# Mutating a nanobody against GrpE

The target was a protein from Alphaproteobacteria annotated as the HSP-70 cofactor GrpE, possibly represented by a single domain.

Target sequence: MIFVAGTMTMNPEIIDDFKAEVAAMVDKVRAEDGCLHYSLLVEDADKGLVNVLEKWRDDDALLVHFGQPWIMAFFEKFFPHMQDTTVKVFDISGERPLPGSE

The site combined a helical surface, bearing hydrophobic and acidic side chains, with neighbouring strands. The binder was a 121-residue nanobody.

Starting sequence: EVQLVESGGGLVQPGRSLTLSCAASGFDVSSYLMTWYRQAPGKQRELVAFIIRSVIEYADSVKGRFTISRDNAKNSIYLQMNSLRPEDTALYYCAAYDYRKMYSKGPEEYWGQGTQVTVSS

All structures and effects on binding reported here came from computation, not experiment. Residues are numbered sequentially along each chain, without an antibody numbering scheme. Each step mutated the baseline, meaning the best design up to that point, and was compared with it.

## 1. Y103A

Binder Y103, in CDR3, lay against target V4, F66, F75 and V87, hydrogen-bonded to E54, and bonded through its backbone to T85. When it became alanine, predicted binding fell sharply, and the baseline was kept. The variant could not be placed reliably on the target, so its contacts were uncertain. Removing the ring and hydroxyl probably removed an anchor.

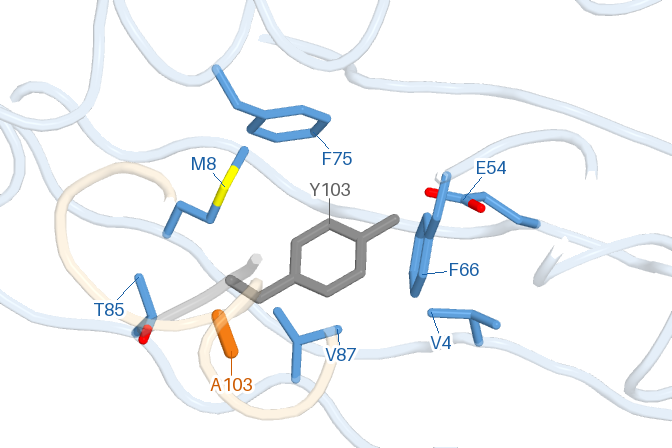
Y103A laid onto the earlier pose, with the old side chain gray, the new one orange, and target residues including V4, E54, F66, F75 and V87 blue. Only one of the repeated predictions is pictured each time, with dashes for its possible hydrogen bonds; the text follows the consensus of the predictions, so the two can differ.

## 2. K105P

In CDR3, K105 rested on target F79. According to the prediction, the K105P variant bound better, and it became the baseline. Proline met target M82 and binder Y103 gained target M8, although binder R53 lost its salt bridge to D59 and binder P107 left M72 and E76. Proline may have stiffened the loop in a shape suited to this nonpolar patch.

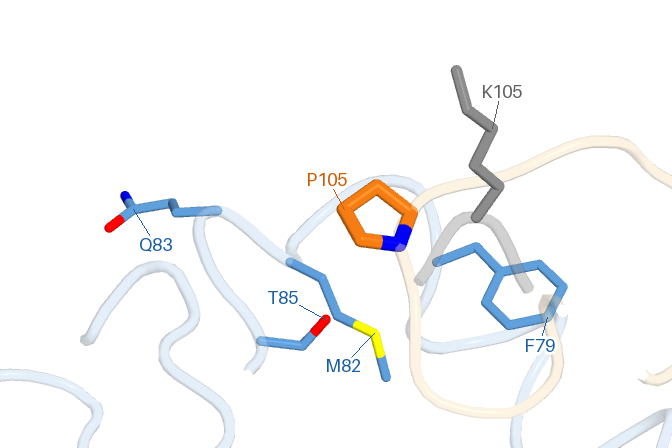
K105P with target F79, M82, Q83 and T85.

## 3. Y97F

CDR3 residue Y97 contacted target M72 and F79. By the model's reckoning, the Y97F variant was about as good a binder as the baseline, and it was not adopted. Phenylalanine kept the same partners, suggesting that the hydroxyl contributed little.

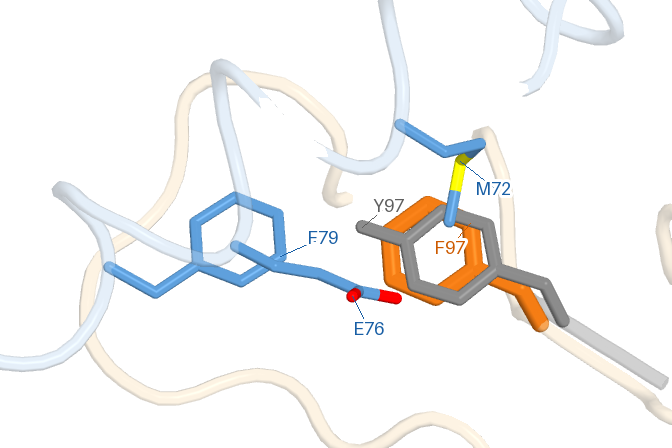
Y97F with target M72, E76 and F79.

## 4. Y103I

Isoleucine replaced binder Y103, which touched target V4, M8, F66, F75 and V87 and hydrogen-bonded to E54. The mutation made for a far worse predicted binder and was discarded. No dependable binding arrangement emerged. Hydrophobicity alone apparently could not substitute for tyrosine's reach, flat ring and polar tip.

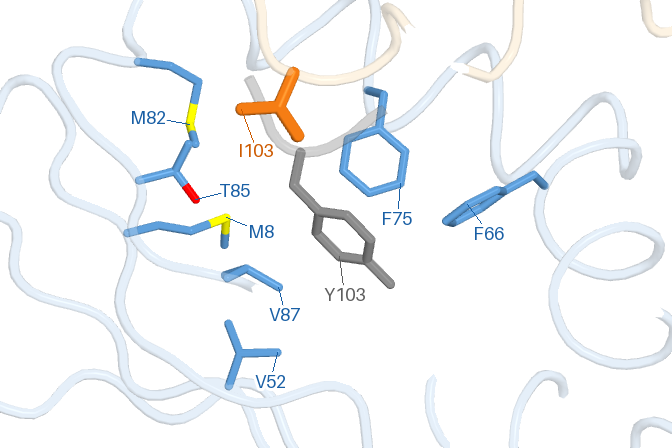
Y103I with target residues including M8, F66, F75 and V87.

## 5. M102Y and S104G

In CDR3, M102 sat against target F66 and F75, while S104 only grazed F79, M82 and T85. With M102Y and S104G together, computed binding dropped steeply, and neither was kept. Y102 retained the packing and hydrogen-bonded to the F66 backbone, but binder P105 and E109 lost target M82 and M72, respectively. The bulkier ring or the more flexible glycine could have disturbed the loop.

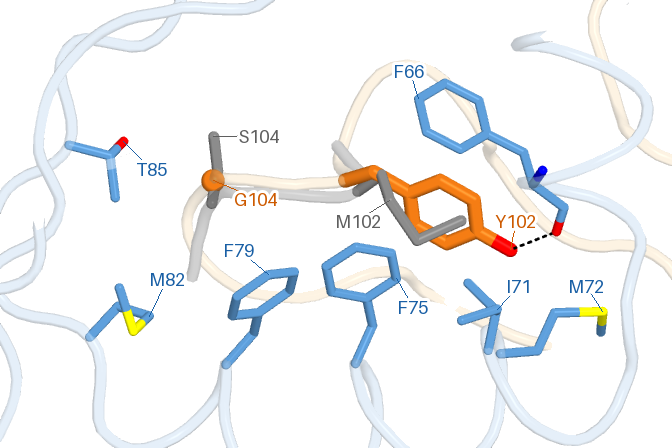
M102Y and S104G with target residues including F66, F75, F79, M82 and T85.

## 6. Y99I

Y99, also in CDR3, spanned target L63 and F66. The prediction had the Y99I variant binding far worse than the baseline, which stood. Isoleucine reached only F66, and the return of binder R53's salt bridge to target D59 did not compensate. The longer aromatic side chain was probably needed to cover L63.

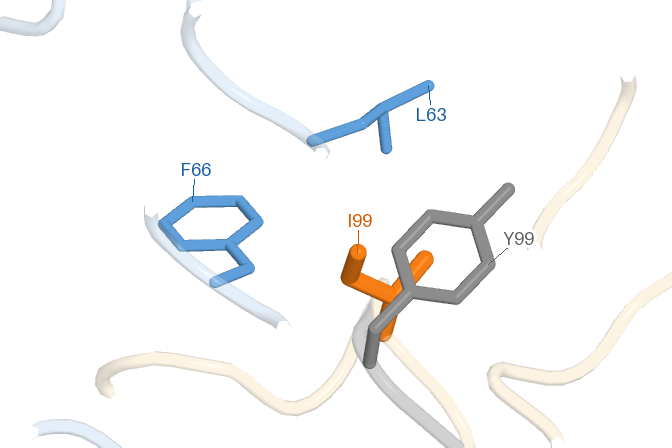
Y99I with target L63 and F66.

## 7. Y97F and E109I

Binder Y97 touched target M72 and F79. E109, late in CDR3, contacted target M72 and made a backbone hydrogen bond to E76, whose negative charge lay close to its own. The model rated the double mutant a stronger binder, and both mutations were carried forward.

F97 kept its partners, I109 lay against target M72 and E76, and binder M102 gained M72. Because Y97F alone had been neutral, E109I was the likelier cause, plausibly by relieving charge repulsion while offering nonpolar surface.

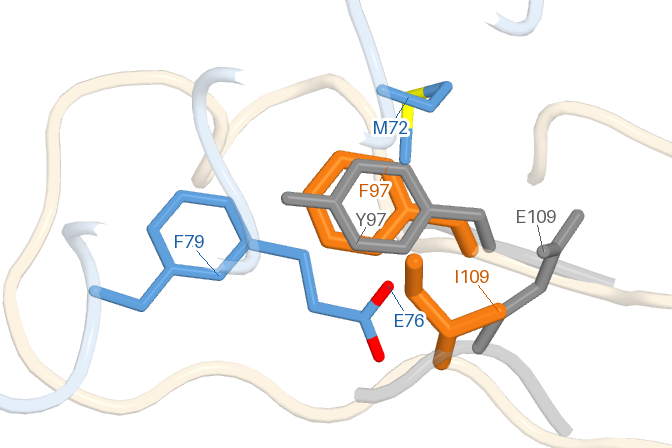
E109I and Y97F with target M72, E76 and F79.

## 8. V55Y and M102W

V55 in CDR2 touched target D60, and M102 in CDR3 touched F66, M72 and F75. Together, V55Y and M102W made for a worse modelled binder and were dropped. Y55 moved to target V64, and W102 added I71. Despite other gains, including a salt bridge from binder R45 to target E76, binder E57, F97 and Y103 lost V64, F79 and F66, respectively. Either large ring may have displaced its neighbours.

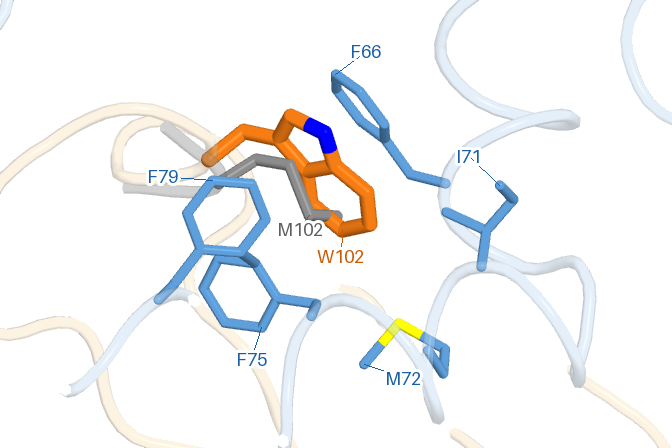
M102W with target F66, I71, M72, F75 and F79.

## 9. Y103L and S104R

Binder Y103 occupied its hydrophobic pocket, bonded to target E54 and T85, while S104 brushed F79, M82 and T85. When Y103L and S104R were introduced, predicted binding declined greatly, leaving the baseline in place. L103 touched only target T85 and V87, and R104 formed a salt bridge with D84. Lost pocket contacts seemed the likeliest explanation, although the arginine's effect was not isolated.

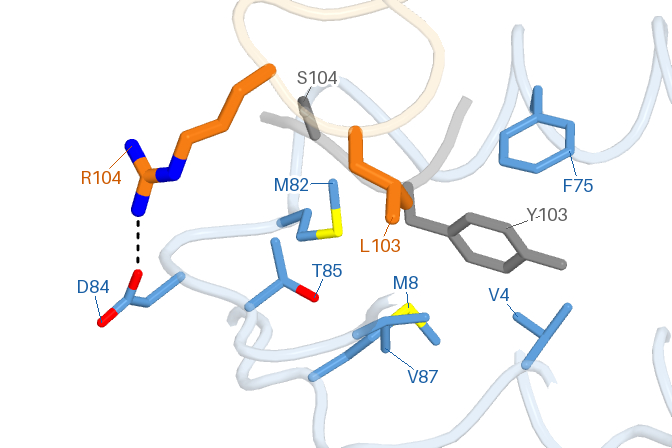
Y103L and S104R with target residues including M8, F75, D84, T85 and V87.

## 10. F97W and P107I

In CDR3, F97 contacted target M72 and F79, and P107 also leaned on F79. According to the prediction, the double mutant bound worse than the baseline, so it was set aside. W97 added target F75 and I107 kept F79, while binder M102 lost M72. Extra bulk at either position may have crowded the loop, but the contacts gave no clear explanation.

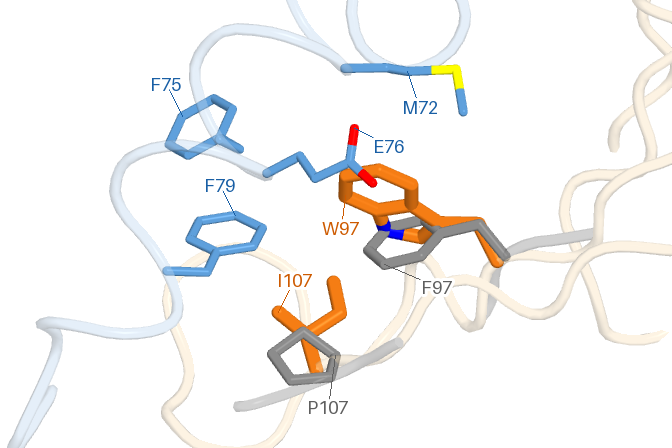
F97W and P107I with target M72, F75, E76 and F79.

## 11. F50L and Y103K

F50 in CDR2 covered target V64 and G67, and binder Y103 filled the pocket beside target E54. By the model's reckoning, the variant carrying F50L and Y103K was a much weaker binder, and it was rejected. The nanobody shifted on the target, L50 kept only V64, and K103 found no stable partner. Burying a charge among hydrophobic residues is costly, which may have excluded lysine, though F50L could also have contributed.

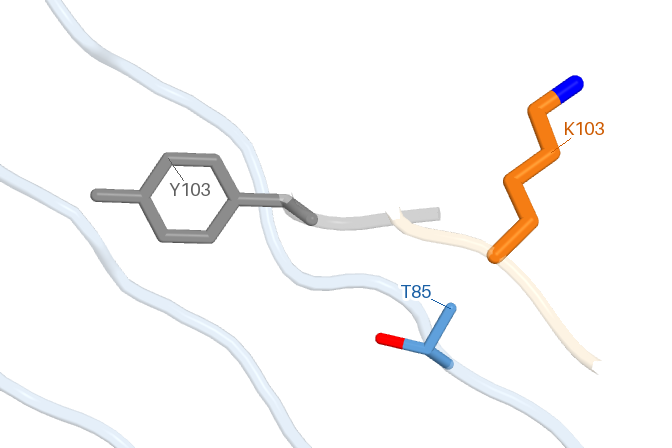
Y103K with target T85, the old binder laid onto the new pose.

## 12. G106D and P107G

In CDR3, G106 shared a backbone-to-backbone hydrogen bond with target F79, against which P107 rested. G106D with P107G made for a better predicted binder, which became the baseline. D106 had no persistent target contact, and G107 only skimmed F79. Binder R53 regained its salt bridge to target D59, while binder Y99 and M102 lost F66 and M72, respectively. These contacts did not readily explain the gain, which may have reflected a change in loop shape.

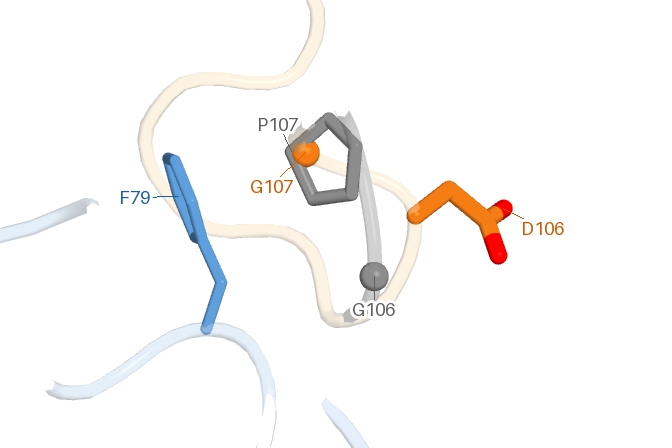
G106D and P107G with target F79.

## 13. R53L and Y103Q

R53 in CDR2 formed salt bridges with target D59 and D60 and touched L63, while binder Y103 held its pocket and its bonds to E54 and T85. With R53L and Y103Q, computed binding went down, and neither was retained. L53 kept only L63, and Q103 touched M8, F75 and V87 without the hydrogen bonds. Lost polar interactions at either position could have accounted for the decline.

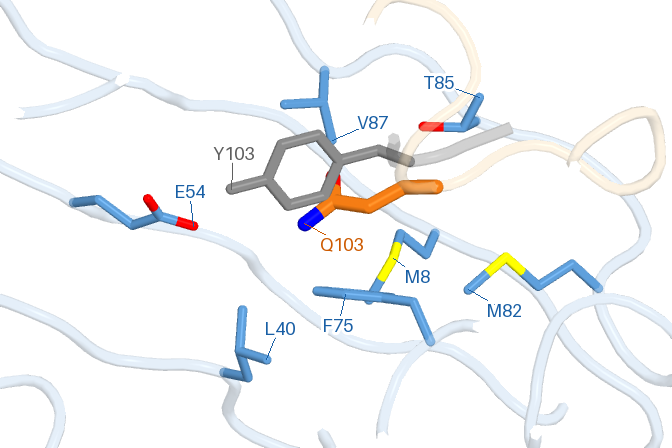
Y103Q with target residues including M8, E54, F75, T85 and V87.

## 14. M102I

Binder M102 lay against target F66 and F75. The M102I variant was predicted to bind much like the baseline, which was kept. Isoleucine preserved these contacts and added M72, while gains and losses elsewhere may have cancelled out. Methionine itself appeared unnecessary here.

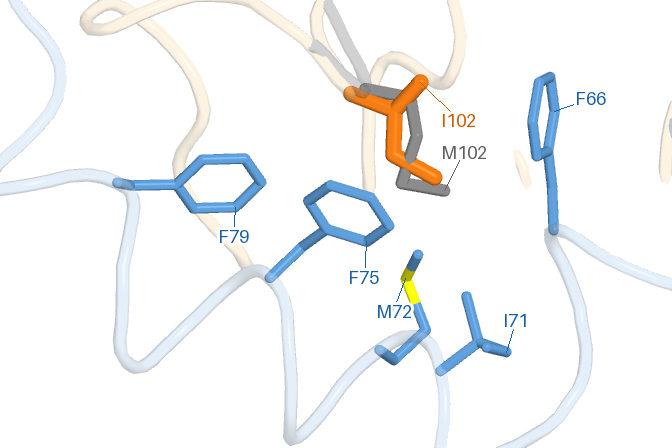
M102I with target F66, I71, M72, F75 and F79.

## 15. I52V and M102A

I52 in CDR2 touched target L63, and binder M102 touched F66 and F75. The model judged the variant with both side chains shortened about as good a binder as the baseline, which again stayed. V52 and A102 reached the same partners as before, suggesting that neither position needed its full bulk.

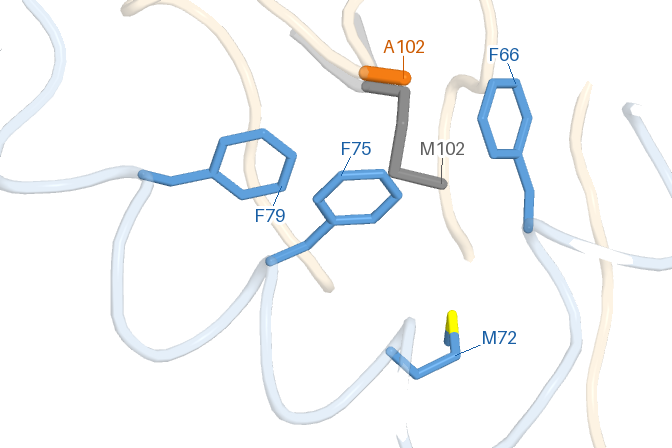
M102A with target F66, M72, F75 and F79.

## 16. F50Q and V55Y

In CDR2, F50 lay over target V64 and G67, and V55 met D60. F50Q with V55Y made for a far worse binder in the prediction and was not adopted. Q50 exchanged its packing for a hydrogen bond to the target L63 backbone, Y55 hydrogen-bonded to D60, and binder R53 lost its bridge to D59. The new bonds probably could not repay those losses, although neither mutation was tested alone.

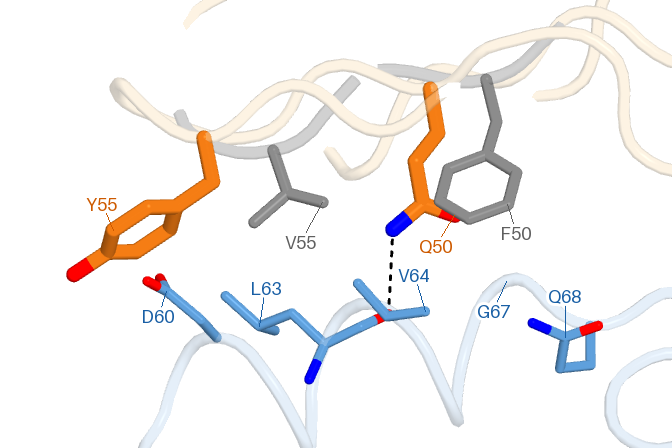
F50Q and V55Y with target D60, L63, V64, G67 and Q68.

## The best design

The best design arose in step 12 and was predicted to bind far better than the start, with a confidently modelled interface. It carried Y97F, K105P, G106D, P107G and E109I, all in CDR3.

Final sequence: EVQLVESGGGLVQPGRSLTLSCAASGFDVSSYLMTWYRQAPGKQRELVAFIIRSVIEYADSVKGRFTISRDNAKNSIYLQMNSLRPEDTALYYCAAFDYRKMYSPDGEIYWGQGTQVTVSS

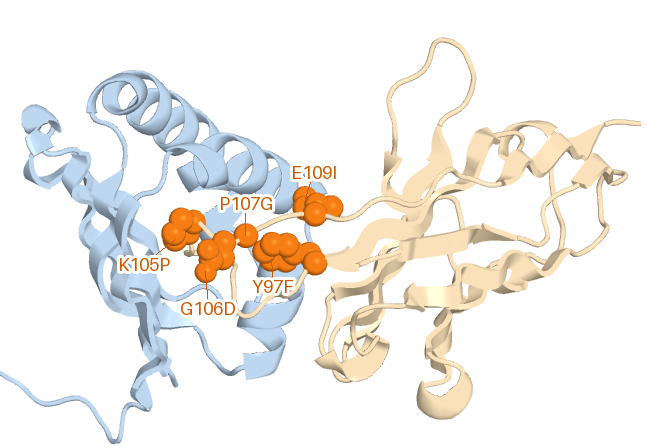
The whole final complex, with the target pale blue, the binder pale orange, and side chains that differ from the start as orange spheres.

## What this target wants from a binder

The predictions favored tyrosine at binder position 103, where it filled the pocket of target V4, M8, F66, F75 and V87 and hydrogen-bonded to E54, and at position 99, against target L63. They also favored proline at 105 near target M82 and an uncharged, hydrophobic residue at 109 beside target M72 and E76. Binder D106 and G107 helped as a pair, for unclear reasons.

Support for an aromatic binder F50 over target V64 and G67, and for a positive binder R53 beside target D59 and D60, came only from paired mutations. Binder position 97 accepted tyrosine or phenylalanine, and 102 accepted methionine, isoleucine or, alongside I52V, alanine.

The predictions disfavored every tested replacement of binder Y103 and, by inference, a negative charge next to target E76. Variants with large rings at binder 55 or 102, or tryptophan at 97, also fared worse, though always with a second mutation. Added contacts alone did not reliably improve predicted binding.